# Side-chain substitutions in a minibinder against a fungal Ig-like domain-containing protein

The starting design is a 72-residue minibinder that rests a β-sheet and a helix against its target, an Ig-like domain-containing protein from Dikarya (possibly a single domain of it). All structures here are computed, and every change in binding is a prediction rather than a measurement.

Target sequence: MFGTKHLTVLAAVVALASAKPALDKRSVTCLRVGQTATAQWTNAAGQTCTWTGAVGSNFGTNSVNGGDYSCNGRCGAGCTGTAIGNAYTQDCFTHDICSYFENASGGASDPNCGAAFDAAIDDTATGSLRGCGQTNPSNPASPPSNRPSCS

Starting design: QIKIYTIWSKKVRVEGKDFEIYFLKVEDGKGQHYELIIYRVINGELYPINKIIIHDKDDFEHTMEHFKKLLQ

Co-folded model of the target and the binder:
């Protein structure tokens, strides 16, 4: 527990509470659970890949990377969020879809989805703090019937 | 038992609303994982609005450093 000098440090921390310059310059595209959205990413081969489908779709577990794709578009893996306020954003949708189809396992270092991972981190902050929150759906698992189009 | 360690936290005000952000390491009897929890603060009370479970330590640290830069 902190003494008098910790109280002084807490006052200094309060003075640093504003994140206004960086956060104010960031934009976020909120998505609605149930809407159709298109994920787009550049794979390791340099191709542009797209996949279109429902936000909040439940692909289940990817058997290759072990990832949980039960709430596609949610910032964060699977449907493990709170009862409300789970951010759903375009960049988090793109990362989930990229990660599923590319079997991504390296986070920011993944050669297919690393850029999408970093964009999803930004949206996790901005989407949560700027109101892209929703209740997670309860869809049964249904693997996708279509593949991404890469060119 | 469950042990929870706060690795980093920050209080921020965004568009007139108060939030608290916690990056946590959680140890249970079967292993460990990491959590990012974002709270909305209303009248001094914390309401969780997002909770993200992260299993990979490098992803957790990378996410945390990204938040630190964004929320400076």
């Amino acid at each position: 527990m902190f003494g008098t000098k910790h109280l002084t440090v807490l006052a200094a921390v309060v003075a640093l509470a504003s994140a206004k310059p960086a956060l104010d310059k960031r934009s976020v595209t909120c998505l609605r659970v149930g809407q159709t959205a298109t994920a787009q990413w550049t794979n390791a081969a340099g191709q542009t890949c797209t996949w279109t489908g429902a936000v909040g779709s439940n692909f289940g577990t990817n058997s290759v990377n072990g990832g949980d794709y039960s709430c596609n578009g949610r910032c964060g893996a699977g449907c493990t969020g709170t009862a409300i306020g789970n951010a759903y954003t375009q960049d988090c949708f793109t990362h989930d879809i990229c990660s599923y189809f590319e079997n991504a396992s390296g986070g920011a270092s993944d050669p297919n989805c690393g850029a999408a991972f970093d964009a999803a981190i930004d949206d996790t902050a901005t989407g949560s703090l700027r109101g892209c929150g929703q209740t997670n759906p309860s869809n049964p698992a249904s693997p996708p019937s279509n593949r991404p189009s890469c060119s | 038992q469950i042990k929870i360690y706060t690795i980093w936290s920050k209080k921020v005000r965004v568009e007139g609303k108060d939030f608290e952000i916690y990056f946590l390491k959680v140890e249970d009897g079967k292993g460990q994982h990491y959590e990012l929890i974002i709270y909305r603060v209303i009248n001094g009370e914390l309401y969780p609005i997002n909770k993200i479970i992260i299993h990979d330590k490098d992803d957790f640290e990378h996410t945390m450093e990204h938040f630190k830069k964004l929320l400076q």

The binder's helix follows a helical stretch of the target. Binder Phe67 lies against target Ile121, Thr124 and Ala125, while binder His62 and His66 hydrogen-bond to target Asp118 and Asp122, respectively. The binder's fourth strand runs along target loop residues including Arg74, Gly76 and Thr82. Binder Val14, Phe19 and Ile21 gather around target Leu129, and binder Glu15 forms a salt bridge with target Arg130.

All substitutions are in the binder. Each variant is made from, and compared with, the best design so far, called the reference.

## 1. p.Ile38Lys and p.Lys51Leu

What happens when the third strand gains a lysine and the fourth loses one?

The variant ranks far worse and is dropped. It cannot be placed reliably on the target. In the reference, binder Ile38 grazes target Thr124, Ser128 and Leu129, and binder Lys51 makes a backbone hydrogen bond to target Arg74. A charge beside that uncharged patch may be costly, but neither substitution is tested alone.

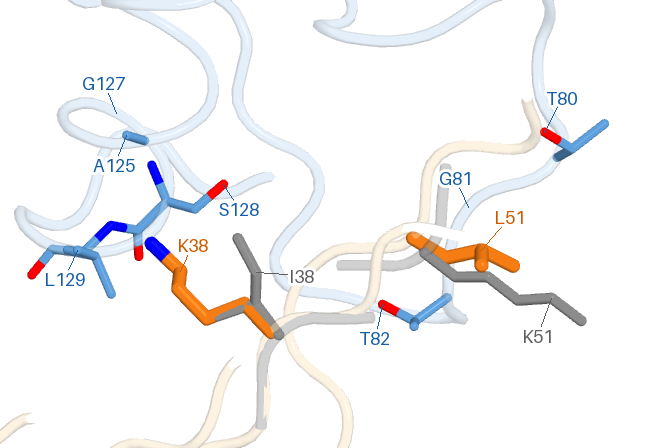
The p.Ile38Lys and p.Lys51Leu substitutions laid onto the reference pose near target Gly81, Ser128 and Leu129, with old side chains gray, new ones orange and target residues blue. Each close-up shows one of several predicted models, with close polar atoms joined by dashes; a bond that most other predictions lack is treated as absent in the text.

## 2. p.Phe67Ile

Can isoleucine stand in for phenylalanine on the helix?

It is predicted to destabilize the complex greatly, so the reference stands. Binder Ile67 still reaches target Ile121 but loses target Thr124 and Ala125. The sheet gains a contact with target Ile84 and loses others with target Cys75, Thr82 and Leu129. The broad ring probably fills a space that a smaller, branched side chain cannot.

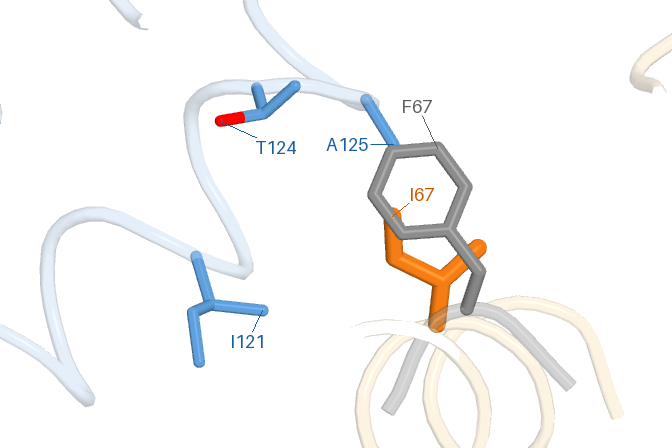
Close-up of p.Phe67Ile with target Ile121, Thr124 and Ala125.

## 3. p.Ile52Tyr and p.Lys69Met

How does a tyrosine on the fourth strand fare alongside a methionine on the helix?

The pair is predicted to be strongly deleterious and is discarded. No dependable binding arrangement emerges. Binder Ile52 sits against target Cys75 and Gly76 in the reference, whereas binder Lys69 only brushes target Ala22. Crowding of the target loop by tyrosine is a plausible but unproven cause.

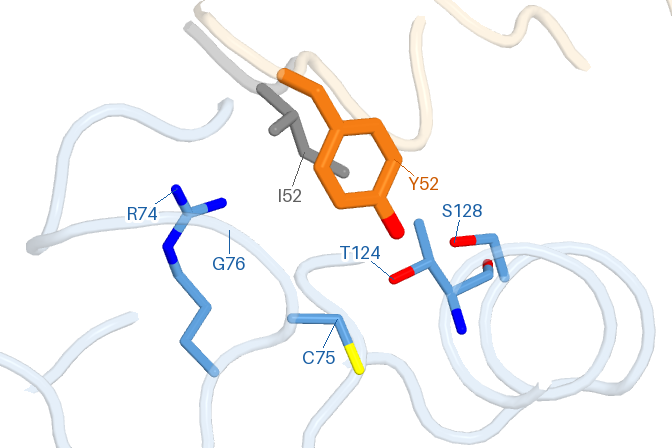
The p.Ile52Tyr substitution laid onto the reference pose near target Arg74, Cys75 and Gly76.

## 4. p.Asp59Asn

What does removing a negative charge from the helix do?

It is predicted to be beneficial, and this variant becomes the reference. Binder residue 59 lies against target Phe117 both before and after. Elsewhere, binder Leu70 gains a main-chain hydrogen bond with target Leu23, and binder Ile53 leaves target Thr80. The unchanged local contact does not explain the gain.

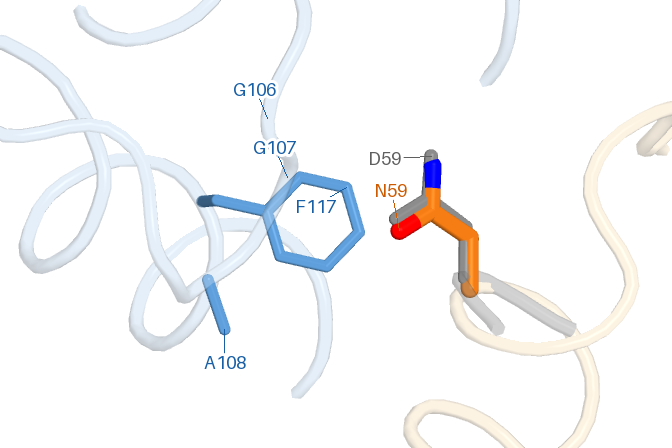
Close-up of p.Asp59Asn with target Gly107, Ala108 and Phe117.

## 5. p.Met64Lys and p.His66Arg

What follows from placing lysine and arginine on the helix?

Together they are predicted to stabilize the complex, and both are carried forward. Binder Arg66 keeps histidine's contacts with target Asp118 and Ile121, and replaces a hydrogen bond to target Asp122 with salt bridges to both aspartates. Its long, positively charged side chain suits this acidic pair. Binder position 64 makes no lasting target contact in either form, so arginine is the likelier contributor, though it is not isolated.

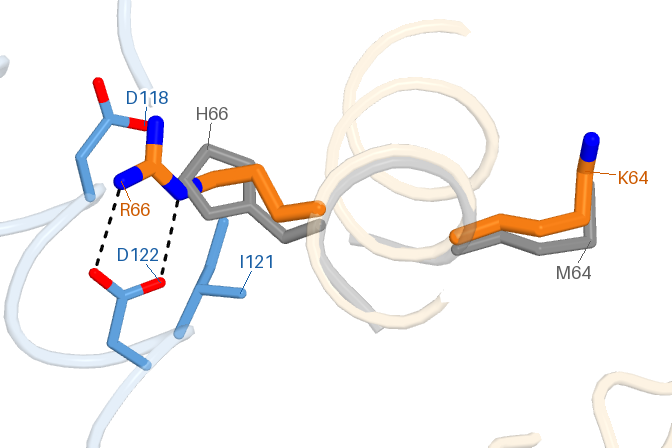
Close-up of p.His66Arg and p.Met64Lys with target Asp118, Ile121 and Asp122.

## 6. p.Glu15Leu and p.Arg66Phe

Can hydrophobic residues replace charged ones in a loop and the helix?

The result is far inferior by the score and is set aside. Binder Leu15 touches target Arg130, and binder Phe66 touches target Ile121 and Asp122, but the salt bridges at both positions vanish. Among other losses, binder Phe67 parts from target Ile121. Nonpolar contact appears to be a poor substitute for charge pairing at one or both sites.

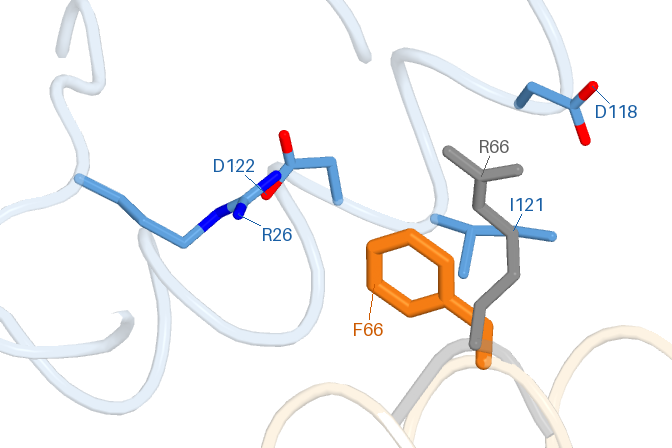
Close-up of p.Arg66Phe with target Asp118, Ile121 and Asp122.

## 7. p.Val14Met and p.Phe19Leu

What if hydrophobic residues on the first two strands change shape?

The substitutions are predicted to be very harmful and are not kept. The variant finds no trustworthy position on the target. In the reference, binder Val14 and Phe19 both meet target Leu129, and the valine also meets target Leu23. This suggests that shape matters here as well as hydrophobicity, whether for the interface or for the sheet itself.

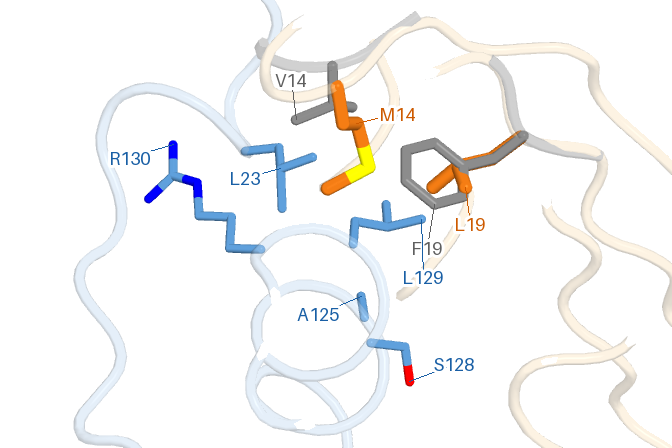
The p.Val14Met and p.Phe19Leu substitutions laid onto the reference pose near target Leu23 and Leu129.

## 8. p.Phe19Tyr and p.Lys51Ile

How do an added hydroxyl on the second strand and an isoleucine on the fourth perform?

They rank far worse, leaving the reference unchanged. Binder Tyr19 still meets target Leu129, while binder Ile51 stays against target Gly81 and adds a backbone hydrogen bond to target Arg74. The bond to target Thr82 moves from binder Ile49 to Pro48. These modest differences do not account for so large a drop.

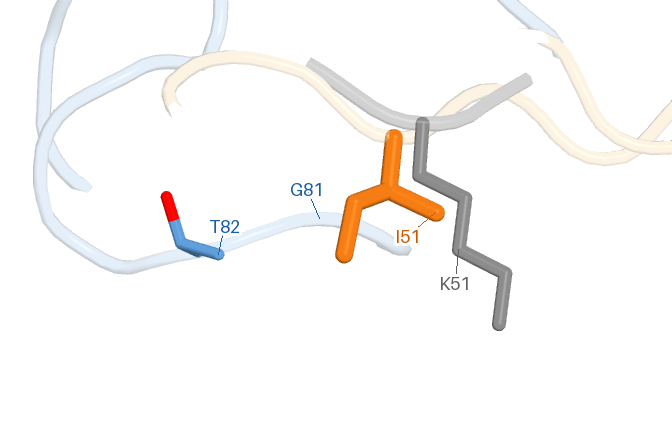
Close-up of p.Lys51Ile with target Gly81 and Thr82.

## 9. p.Leu36Asp and p.Gln72Leu

What comes of an aspartate on the third strand and a leucine at the C-terminus?

They are predicted to destabilize the complex severely and are dropped. No reliable docked structure results, although in the reference binder Leu36 only skims target Thr124, and binder Gln72 scarcely reaches target Pro21. Aspartate is charged and a poor strand former, so it may disturb the binder's own fold.

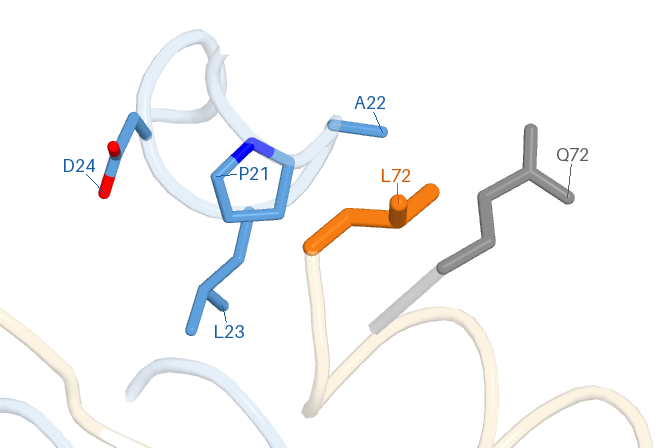
The p.Gln72Leu substitution laid onto the reference pose near target Pro21, Ala22 and Leu23.

## 10. p.Leu36Thr and p.Asn59Ser

How do small hydroxyl-bearing residues fare on the third strand and the helix?

This variant is far inferior by the score and is not retained. Binder Thr36 and Ser59 hold no persistent target contact, giving up target Thr124 and Phe117, respectively. The binder also shifts, gaining contacts with target Leu129 and Cys75 while losing others with target Thr82 and Gly76. Either shorter side chain could contribute.

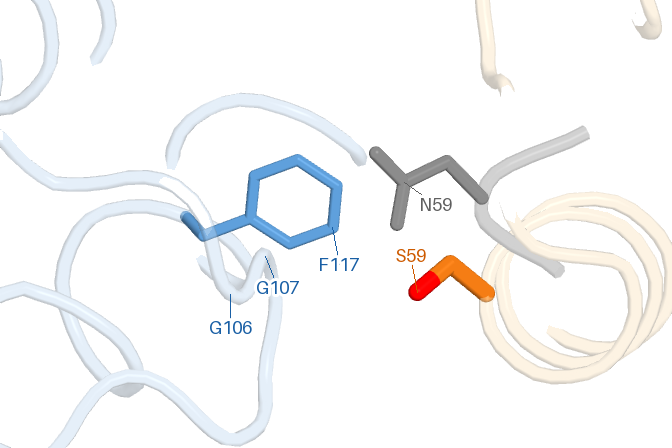
Close-up of p.Asn59Ser with target Gly106, Gly107 and Phe117.

## 11. p.Leu36Thr

What does the threonine do by itself?

It is predicted to be deleterious, so leucine stays. The only contact lost is a glancing one with target Thr124, which suggests that binder Leu36 matters mainly for internal packing. The drop is smaller than in variant 10, implying that serine adds to the harm there.

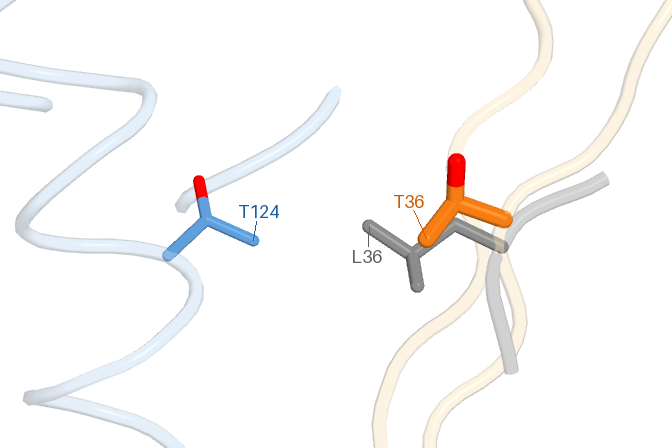
Close-up of p.Leu36Thr with target Thr124.

## 12. p.Glu45Lys and p.Ile52Val

What if the fourth strand has one charge reversed and one side chain trimmed?

The pair is predicted to be helpful and enters the reference. Binder Val52 keeps target Gly76 but gives up isoleucine's contacts with target Cys75 and Thr124, while binder Asn50 gains a hydrogen bond to that cysteine's backbone. The smaller residue may let the strand settle against the loop. Binder position 45 has no stable target contact before or after, but its charge reversal could also contribute.

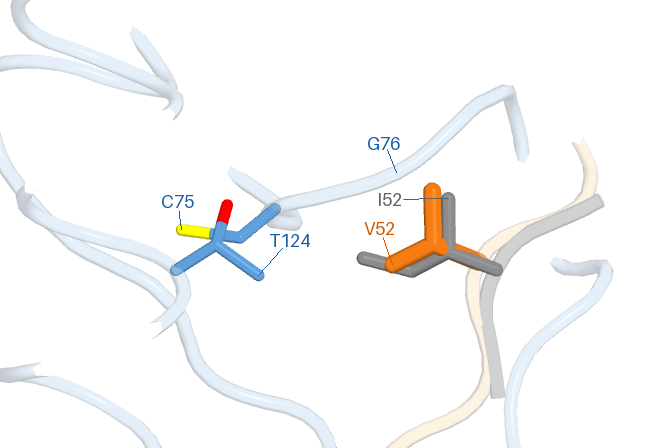
Close-up of p.Ile52Val with target Cys75, Gly76 and Thr124.

## 13. p.Lys51Leu and p.Arg66Tyr

Can leucine and tyrosine take over from basic residues on the fourth strand and the helix?

The variant ranks far worse and is discarded. Binder Leu51 keeps the backbone bond to target Arg74 but loses target Gly81. Binder Tyr66 touches target Ile121 and hydrogen-bonds to target Asp122, yet forms no salt bridges. Main-chain bonds with target Asn86 and Leu23 also disappear. Lost charge pairing is probably part of the cost.

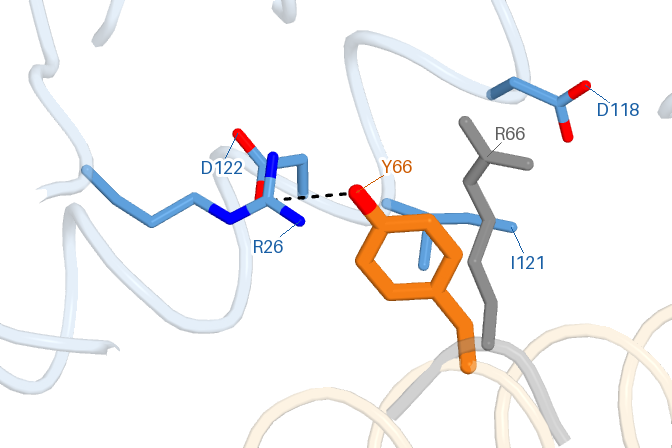
Close-up of p.Arg66Tyr with target Asp118, Ile121 and Asp122.

## 14. p.Arg66His and p.Leu71Glu

What happens when histidine returns and the helix end gains a glutamate?

The combination is predicted to be highly deleterious, and the reference holds. The variant's placement is too uncertain to assign contacts. It removes the arginine that bridges target Asp118 and Asp122 and the leucine that rests on target Leu23. Since earlier designs dock with histidine, a charge facing that hydrophobic target residue is a reasonable suspect.

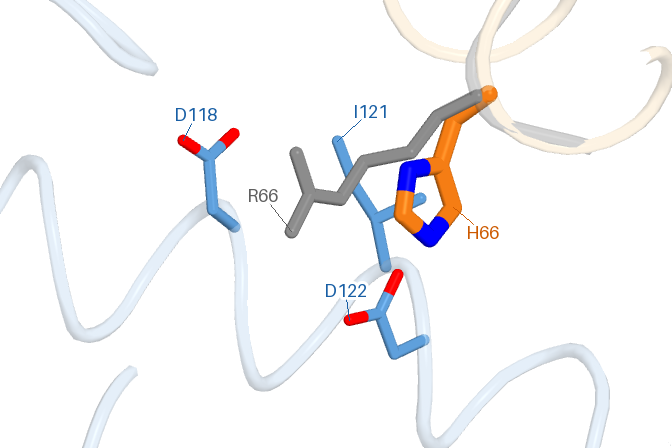
The p.Arg66His substitution laid onto the reference pose near target Asp118, Ile121 and Asp122.

## 15. p.Asn59Asp

Does restoring the original aspartate on the helix make a difference?

It is predicted to be neutral, and the reference keeps asparagine. Both residues lie against target Phe117. The advantage in variant 4 therefore seems to depend on the surrounding sequence.

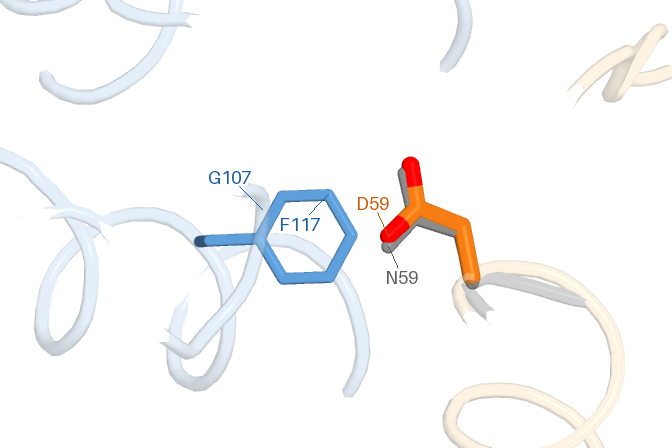
Close-up of p.Asn59Asp with target Gly107 and Phe117.

## 16. p.Ile49Gln and p.Arg66Gln

How does glutamine serve on both the fourth strand and the helix?

The pair is predicted to be very harmful and is not adopted. Binder Gln49 loses the main-chain bond with target Asn86 and only brushes the target. Binder Gln66 still touches target Ile121 and hydrogen-bonds to target Asp122 and the backbone of target Asp118. Neutral hydrogen bonds may not make up for salt bridges, though the loosened strand could matter as much.

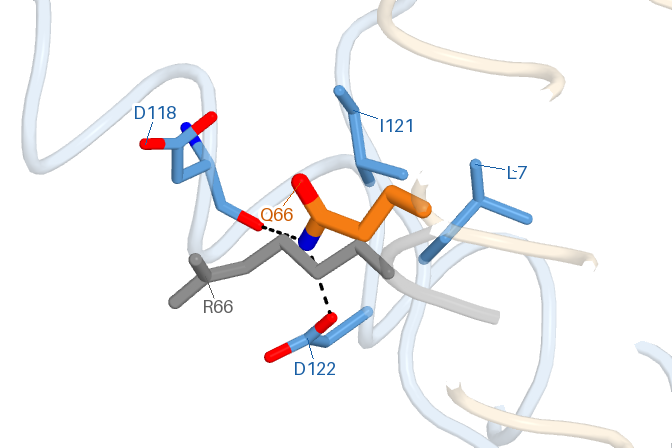
Close-up of p.Arg66Gln with target Asp118, Ile121 and Asp122.

## Which design ranks best overall?

Variant 12 does, carrying p.Glu45Lys, p.Ile52Val, p.Asp59Asn, p.Met64Lys and p.His66Arg. It ranks far better than the starting design, and its interface is predicted with confidence.

Final design: QIKIYTIWSKKVRVEGKDFEIYFLKVEDGKGQHYELIIYRVINGKLYPINKVIIHDKDNFEHTKERFKKLLQ

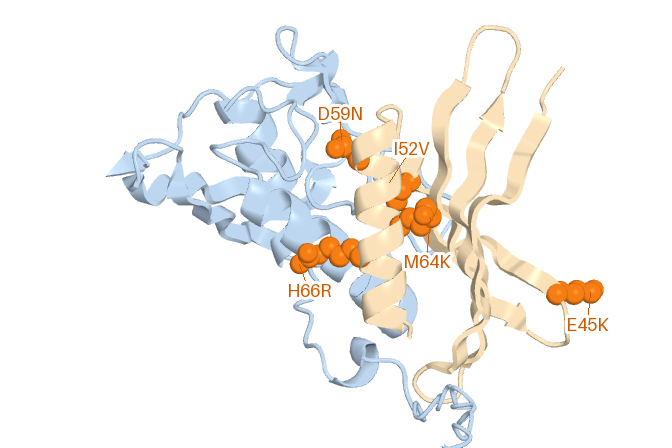
The whole final complex, with the target pale blue, the binder pale orange and side chains that differ from the start as orange spheres.

## What does this target want from a binder?

On the binder's helix, the predictions favor phenylalanine at 67, covering target Ile121, Thr124 and Ala125, and arginine at 66, pairing with target Asp118 and Asp122. Every variant that replaces this arginine ranks far worse, although each carries a second substitution. Binder position 59 takes asparagine or aspartate against target Phe117 in the final background. The favored design also keeps binder His62 on target Asp118 and binder Leu71 on target Leu23.

On the sheet side, the predictions favor keeping binder Val14 and Phe19 around target Leu129, and binder Glu15 opposite target Arg130. Binder Ile49, Asn50 and Lys51 supply hydrogen bonds to the target's loops, with a compact hydrophobic residue at 52. Binder Leu36 is preferred despite its marginal contact.

The clearest things to avoid are isoleucine at binder position 67 and threonine at 36, each predicted to be harmful alone. On the less direct evidence of paired substitutions, the predictions also disfavor serine at 59, an uncharged replacement for arginine at 66, a bulky ring at 52, hydrophobic residues at 15 or 51, and charges at 36, 38 or 71.